# Mutating an antibody Fv against a Nocardia response regulator

The target was a response regulator transcription factor from Nocardia, possibly a single domain of it.

Target sequence: MTTVSFATHSNHSATLTRRERGIVALAAQGMSNRDIAERLFISIRTVENHLQRSYHKLGIHSRHELCDAAERMRAAV

Starting Fv: VH: EVQLQQSGAELVRPGASVKLSCKASGYPLTELIIHWVKQTPVHGLEWIGAIDLEEGRTVYNQKFKGKATLTADISSTTAYMELRSLTSEDSAVYFCISTEGDFSADYWGQGTTLTVSS VL: DIVMTQSPSSLAVSAGEKVTLSCKSSQSLSSSNGKIFFLAWYQQKPGLSPTLLIYWASNRASGVPDRFTGSGSGTDFTLTITSVQAEDLAVYYCKQYYKLPTFGGGTKLEIK

This is the structural model for those sequences.
């Protein structure tokens, strides 16, 4: 059974911007906000803002929850 | 998917300037980070810099500061690289690139050949 | 700047053979948690733009055949091509993106 139906039901990729998806994916891999900012050539504040908006869109409260949410996003091909 | 279309080949004289273009489609330019890379037989691939319009930020390889200036026009979804005070050392193929934020994909333009010749 | 050294500079093999390409960095490309290495491999066929083969040292980009395998850690990385095909004729580059990006000098692969 694919997770496409579940991922589509909880799929926030239509509401996550391209930037938010990238930052969420890096954060889910355990990169710090500083590491993410350096690799994307953006400010740490921008990373923080995108993550905060992404948490709200994904319906989660903390970075700890992010790995599971990112897996749901990737499965939502 | 992002597609990048670069301007055509340029033949210019030493001392002049040239402005190369990179038109993006598939996403608004403000959602992209556009990188520029130089390729020559002698030095291979060299990263020149990147431009991000969300913050209005540019980052340059120190080697290319003073040589290259990165700009963009959001309304035409086009990024630009201006190369100034051209010498034969600037003859190369130049690529523009957009990379997915998680680095899982790159989108390369087709390249622009610049020939600087007297 | 992080210097990337590739070897060999060129090689020729017969179709079906296994090829291993080396890329070494002048400093570690490991993330702070040790789980990610900021190393990519690119393929550039004659007359074309480079295309991404491998990211994070070992992840295949979408559409890349299984015969391409990236491995390594820290400063020592390899690209392995099992059962080389005629269409694999290309120059292969490694790139670090731990800091401001730098590329290796490339390895030219020819098929006899």
């Amino acid at each position: 059974m694919t997770t496409v139906s579940f991922a589509t039901h909880s799929n926030h990729s239509a509401t996550l911007t391209r930037r938010e998806r990238g930052i969420v994916a890096l954060a889910a891999q355990g990169m710090s906000n500083r590491d993410i900012a350096e690799r994307l050539f953006i400010s740490i504040r921008t990373v923080e803002n995108h993550l905060q908006r992404s948490y709200h869109k994904l319906g989660i409260h903390s970075r700890h929850e992010l790995c599971d949410a990112a897996e749901r996003m990737r499965a939502a091909v | 998917e992002v597609q990048l279309q670069q301007s055509g080949a340029e033949l210019v004289r030493p001392g002049a300037s040239v402005k190369l273009s990179c038109k993006a489609s598939g996403y608004p330019l403000t959602e992209l980070i556009i990188h520029w890379v130089k390729q020559t037989p002698v030095h291979g691939l060299e990263w020149i810099g990147a431009i991000d319009l969300e913050e209005g930020r540019t980052v340059y390889n120190q080697k290319f500061k003073g040589k290259a200036t990165l700009t963009a026009d959001i309304s035409s979804t086009t990024a630009y690289m201006e190369l100034r005070s051209l010498t034969s050392e600037d003859s190369a193929v130049y690529f523009c690139i957009s990379t997915e934020g998680d680095f899982s994909a790159d989108y390369w333009g087709q390249g622009t050949t610049l020939t600087v010749s007297s | 700047d992080i210097v990337m050294t590739q070897s060999p500079s060129s090689l020729a093999v017969s179709a079906g053979e296994k090829v291993t390409l080396s890329c070494k960095s002048s400093q570690s490309l490991s993330s702070s948690n040790g789980k990610i290495f900021f190393l990519a491999w690119y393929q550039q066929k004659p007359g074309l733009s480079p295309t991404l083969l491998i990211y994070w040292a070992s992840n295949r980009a979408s559409g890349v055949p299984d015969r391409f395998t990236g491995s390594g850690s820290g400063t020592d990385f390899t690209l392995t091509i099992t059962s080389v095909q005629a269409e694999d004729l290309a120059v292969y580059y490694c790139k670090q993106y731990y800091k401001l990006p730098t590329f290796g000098g490339g390895t030219k692969l020819e098929i006899k």

Binder residues carry HC (heavy chain) or LC (light chain), and unprefixed residues belong to the target. Numbering runs sequentially along each chain and follows no antibody scheme. All structures and binding outcomes here were computed, not measured.

The site was mostly helical. It included the basic residues Arg18, Arg19, Arg34 and Arg39, the acidic Asp35, and a nonpolar surface formed by Gly22, Ala25, Leu26, Met31 and Leu40, with Phe41 and Ile42 in an adjoining loop. Each mutant was built on, and compared with, the best design so far, called the baseline.

## Mutant 1

HC Gly101 to Tyr, in CDR-H3, was paired with LC Ser32 to Glu, in CDR-L1. The glycine had only grazed Gly22, Leu26 and Leu40, and the serine had been at the edge of Asp35. The modelled interface improved, and this mutant became the baseline.

HC Tyr101 lay against Arg18, Arg19, Gly22 and Leu40 and hydrogen-bonded to Arg19. LC Glu32 formed a salt bridge with Arg34 and hydrogen bonds to target Ser32 and, through its backbone, Asp35, despite sharing that residue's charge. Filling empty space and pairing opposite charges could both have helped.

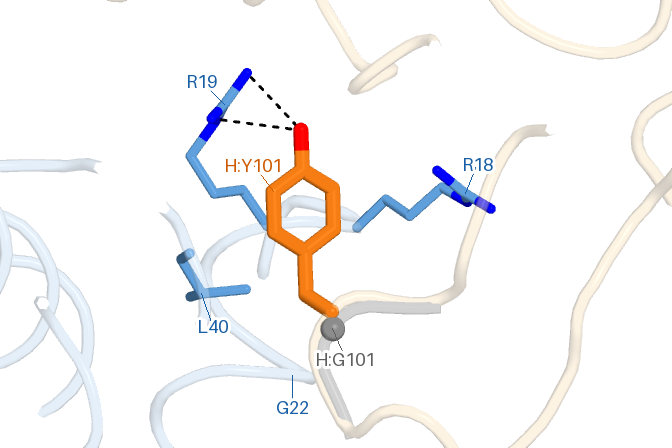
HC Gly101 to Tyr beside Arg18, Arg19, Gly22 and Leu40, with the old side chain gray, the new one orange and target residues blue. These views use one predicted model apiece and draw its polar contacts as dashes; the text goes by what most predictions agree on, which may be fewer bonds.

## Mutant 2

HC Tyr101 to Ala removed the new ring, while LC Asn33 to Tyr replaced a residue hydrogen-bonded to the Gly30 backbone. The pair was predicted to destabilize the complex and was discarded.

HC Ala101 still met Gly22 and Leu40 but reached neither arginine. LC Tyr33 rested on Gln29 and Gly30 without the hydrogen bond. Either loss could have been responsible.

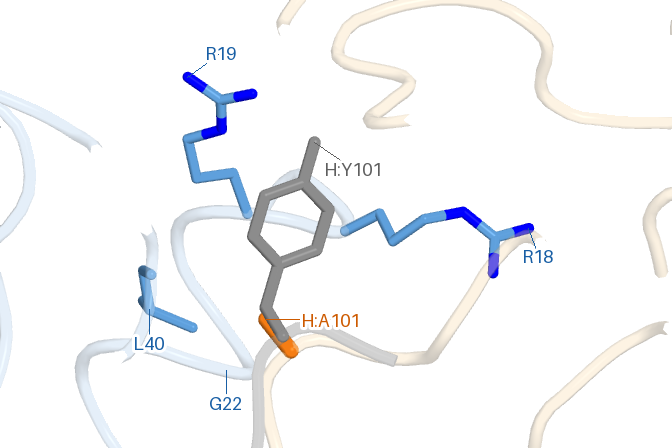
HC Tyr101 to Ala with Arg18, Arg19, Gly22 and Leu40.

## Mutant 3

The mutations were HC Arg57 to Tyr, in CDR-H2, and HC Glu100 to Arg, in CDR-H3. The former residue had touched Phe41 and Ile42 and hydrogen-bonded to the Phe41 backbone, and the latter had formed a salt bridge with Arg18. The modelled interface deteriorated sharply, so the baseline stood.

The binder shifted on the target. HC Tyr57 contacted Phe41, Ile42 and Ser43, while HC Arg100 placed a positive charge beside Arg18. Turning attraction into repulsion was the likelier cause, although it was not tested alone.

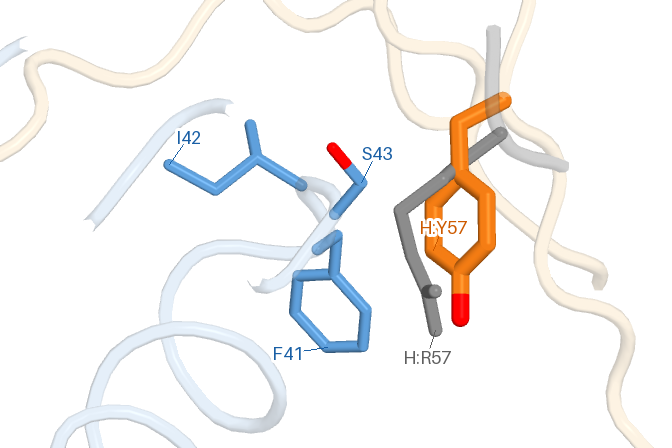
HC Arg57 to Tyr with Phe41, Ile42 and Ser43, the old binder superimposed on the new pose.

## Mutant 4

HC Tyr101 to Phe deleted the hydroxyl from the ring bonded to Arg19. LC Ile36 to Val shortened a CDR-L1 side chain touching Gln29 and Met31. The modelled interface was essentially unchanged, and the baseline was retained.

HC Phe101 kept the ring's packing without the hydrogen bond, and LC Val36 only brushed Met31. This suggested that the ring mattered more than its hydroxyl.

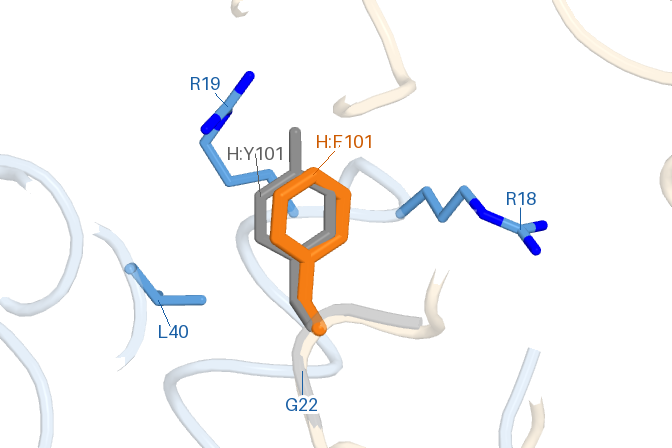
HC Tyr101 to Phe with Arg18, Arg19, Gly22 and Leu40.

## Mutant 5

LC Phe38 to His altered a CDR-L1 ring lying against Met31, Asp35 and Arg39. LC Pro101 to Phe changed a CDR-L3 residue in faint contact with Phe41. Together they were predicted to destabilize the complex, and neither was kept.

LC His38 hydrogen-bonded to Arg39 but left Met31 and Asp35, while LC Phe101 settled against Phe41. These exchanges did not clearly explain the result, though removing a proline may have disturbed the loop.

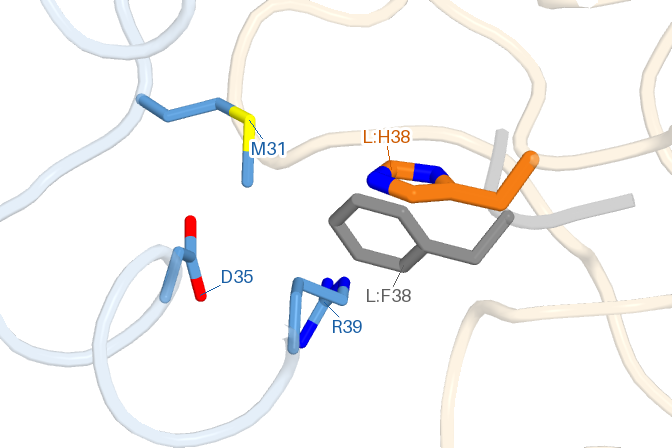
LC Phe38 to His with Met31, Asp35 and Arg39.

## Mutant 6

HC Phe103 to Ser replaced a CDR-H3 ring seated on Leu26, Arg39 and Leu40. It came with LC Tyr97 to Met, at a CDR-L3 position touching Arg39. The modelled interface deteriorated, and the mutant was set aside.

HC Ser103 made no lasting target contact, while LC Met97 hydrogen-bonded to Arg39 through its backbone. A small polar residue probably could not cover the leucines as the ring had.

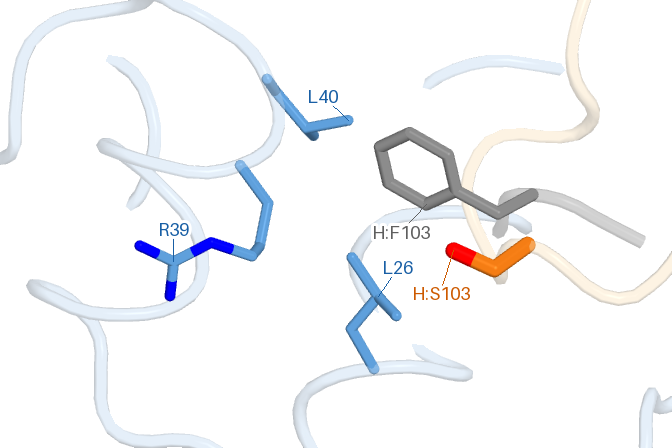
HC Phe103 to Ser with Leu26, Arg39 and Leu40.

## Mutant 7

LC Ser31 to Glu was combined with LC Tyr98 to Trp. The serine had scarcely reached Asp35, and the tyrosine's backbone had hydrogen-bonded to Arg39. The combination was predicted to destabilize the complex, leaving the baseline in place.

LC Trp98 kept the backbone bond and leaned against Arg39. LC Glu31 approached Asp35 without the compensating salt bridge of its neighbour LC Glu32, so repulsion was a plausible cost.

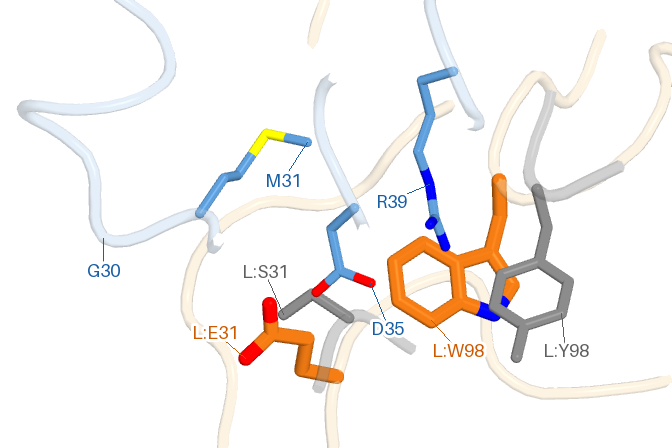
LC Tyr98 to Trp and LC Ser31 to Glu with Gly30, Met31, Asp35 and Arg39.

## Mutant 8

HC Tyr101 to Arg replaced the ring spanning Arg18, Arg19, Gly22 and Leu40, and LC Ser31 to Ile changed the serine near Asp35. Again the modelled interface deteriorated, and both were dropped.

The pose moved, and LC Ile31 found Met31. HC Arg101 retained contact only with Arg19, which carried the same charge. Lost packing and repulsion probably both contributed.

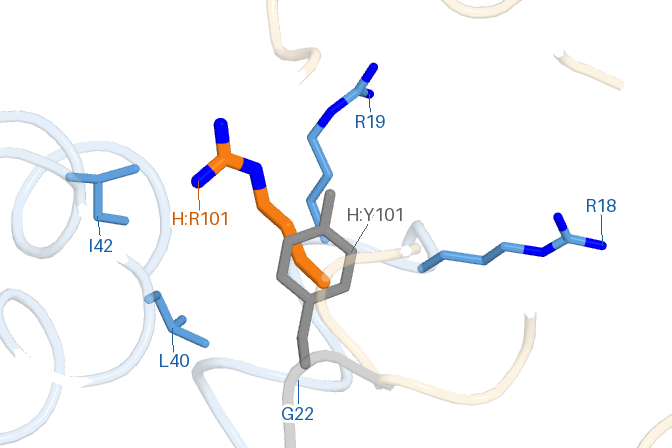
HC Tyr101 to Arg with Arg18, Arg19, Gly22, Leu40 and Ile42.

## Mutant 9

HC Leu32 to Met and HC Ile33 to Leu changed adjacent CDR-H1 residues that had lightly touched Arg18 and Leu40, respectively. They were predicted to stabilize the complex, and both entered the baseline.

The new side chains remained peripheral, HC Met32 near Arg18 and HC Leu33 near Leu40 and Phe41. However, neighbouring HC Glu31 gained packing against Arg18 and a hydrogen bond to its backbone. The benefit may have been indirect, through a better-seated loop.

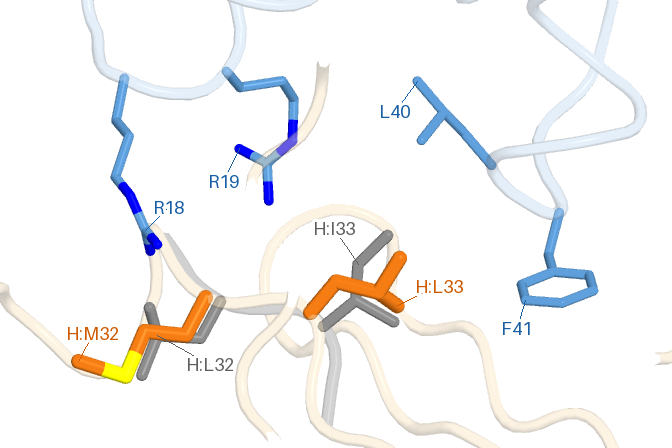
HC Ile33 to Leu and HC Leu32 to Met with Arg18, Arg19, Leu40 and Phe41.

## Mutant 10

HC Met32 to Leu restored the original residue near Arg18. HC Asp102 to Asn neutralized a CDR-H3 side chain lying on Gly22, Ala25 and Leu26. The modelled interface deteriorated, so the baseline held.

HC Leu32 contacted Arg18, but HC Glu31 lost its hydrogen bonds there, and HC Asn102 no longer reached Ala25. This fitted an indirect role for the methionine, although losing a negative charge near a basic site might also have mattered.

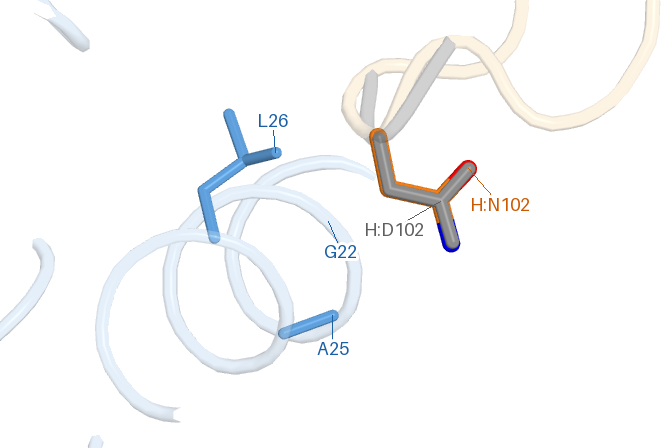
HC Asp102 to Asn with Gly22, Ala25 and Leu26.

## Mutant 11

HC Glu31 to Asn and LC Glu32 to Asp shortened the glutamates engaging Arg18 and Arg34, respectively. The mutant was predicted to destabilize the complex and was not carried forward.

LC Asp32 preserved the salt bridge and hydrogen bonds, though it no longer packed against Arg34. HC Asn31 lost nearly all contact with Arg18, making it the more likely source of the decline.

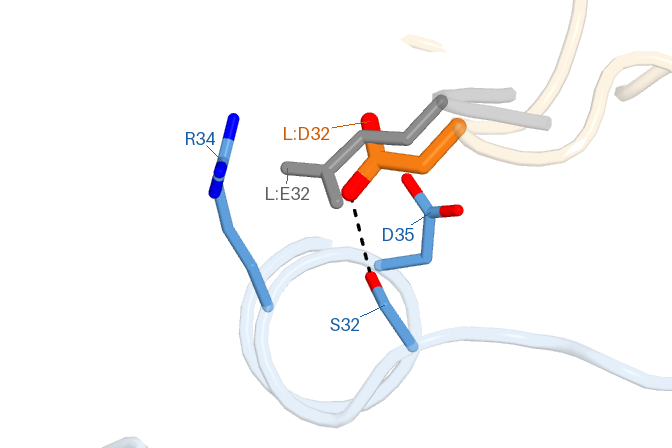
LC Glu32 to Asp with target Ser32, Arg34 and Asp35.

## Mutant 12

HC Asp52 to Tyr replaced a CDR-H2 salt-bridge partner of Arg19, and LC Ile36 to Leu reshaped a residue touching Met31. The modelled interface deteriorated, and neither mutation was adopted.

LC Leu36 still met Met31. HC Tyr52 contacted Arg19 and Ile42 and hydrogen-bonded to the Leu40 backbone, but the salt bridge disappeared, as did backbone hydrogen bonds from HC Thr30 and HC Glu31 to Arg19 and Arg18. The ring apparently did not repay these losses.

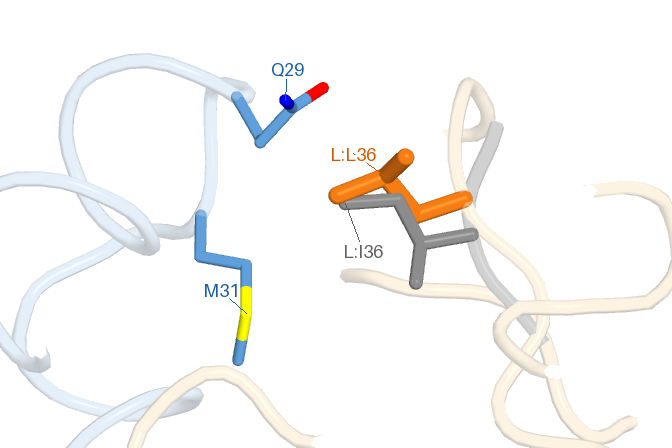
LC Ile36 to Leu with Gln29 and Met31.

## Mutant 13

HC Tyr107 to Asn changed a CDR-H3 residue on the fringe of Arg18. LC Phe38 to Leu replaced the ring against Met31, Asp35 and Arg39. Destabilization of the complex was predicted, and the baseline remained.

HC Asn107 had no consistent target contact, and LC Leu38 touched only Arg39. HC Glu55 also lost its salt bridge with Arg19. The cost could not be assigned to either mutation.

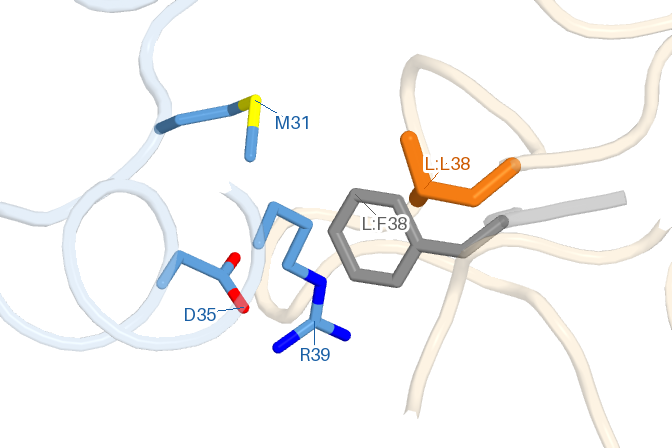
LC Phe38 to Leu with Met31, Asp35 and Arg39.

## Mutant 14

HC Arg57 to Phe replaced the residue that touched Phe41 and bonded to its backbone. LC Phe38 to Ser removed the ring beside Met31, Asp35 and Arg39. The modelled interface improved, giving a new baseline.

HC Phe57 lay against Phe41 and Ile42, a nonpolar pair suited to an aromatic partner. This also suggested that mutant 3 had suffered mainly from its charge reversal. LC Ser38 hydrogen-bonded to Arg39, and LC Tyr98 gained packing there. Histidine had made such a bond in mutant 5, so that bond did not guarantee a gain, and neither mutation could be credited alone.

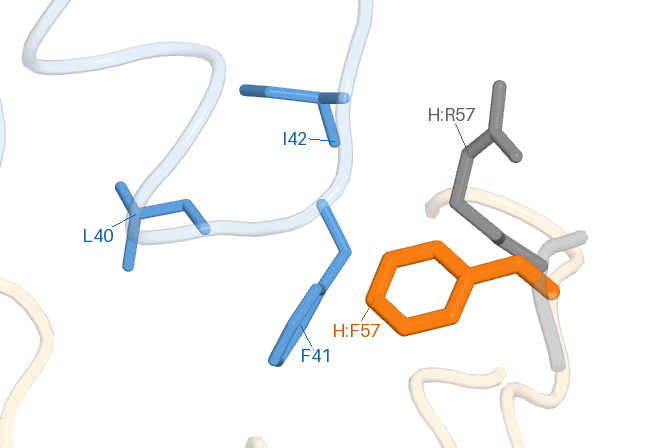
HC Arg57 to Phe with Leu40, Phe41 and Ile42.

## Mutant 15

LC Asn33 to Ser shortened the residue bonded to the Gly30 backbone, and LC Tyr97 to Arg changed one now only skimming Arg39. These mutations were predicted to destabilize the complex and were discarded.

LC Ser33 lost the hydrogen bond. LC Arg97 reached Phe41 and the Arg39 backbone, but LC Tyr98 lost its own backbone bond to Arg39. The lost bonds probably outweighed the new contacts.

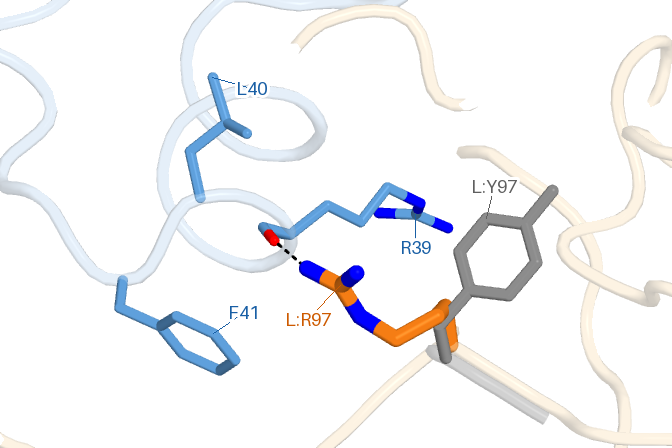
LC Tyr97 to Arg with Arg39, Leu40 and Phe41.

## The final design

Mutant 14 was the best overall. It carried HC Met32, HC Leu33, HC Phe57, HC Tyr101, LC Glu32 and LC Ser38. Its confidently modelled interface was greatly improved over the start.

Final Fv: VH: EVQLQQSGAELVRPGASVKLSCKASGYPLTEMLIHWVKQTPVHGLEWIGAIDLEEGFTVYNQKFKGKATLTADISSTTAYMELRSLTSEDSAVYFCISTEYDFSADYWGQGTTLTVSS VL: DIVMTQSPSSLAVSAGEKVTLSCKSSQSLSSENGKIFSLAWYQQKPGLSPTLLIYWASNRASGVPDRFTGSGSGTDFTLTITSVQAEDLAVYYCKQYYKLPTFGGGTKLEIK

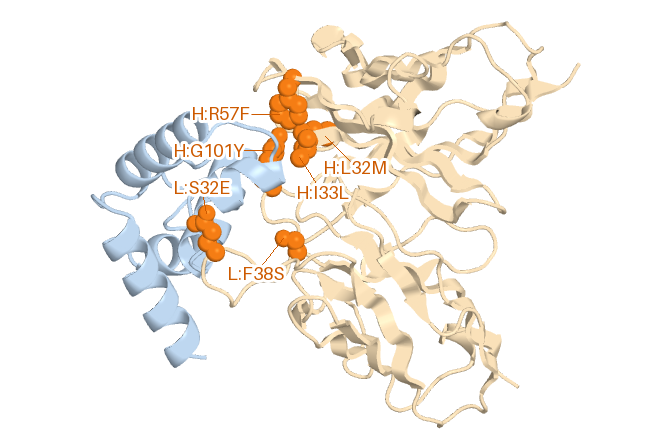
The final complex, with the target pale blue, the binder pale orange and side chains differing from the start as orange spheres.

## What the target wanted

Mutations came in pairs, so preferences at single positions remained inferences. The predictions favored acidic partners for the target's arginines: HC Glu31 and HC Glu100 at Arg18, HC Asp52 and HC Glu55 at Arg19, and LC Glu32 at Arg34.

They also favored aromatic rings over the nonpolar surface, with Tyr or Phe at HC 101 covering Gly22 and Leu40, HC Phe103 on Leu26 and Leu40, and HC Phe57 on Phe41 and Ile42. Around these, the best model held hydrogen bonds from LC Asn33 to Gly30 and from LC Ser38 and the LC Tyr98 backbone to Arg39, with HC Met32 and HC Leu33 perhaps positioning CDR-H1.

The predictions argued against positive charges beside Arg18 or Arg19, an unpaired acid beside Asp35, small residues at HC 101 or HC 103, and trading an established salt bridge or hydrogen bond for extra bulk.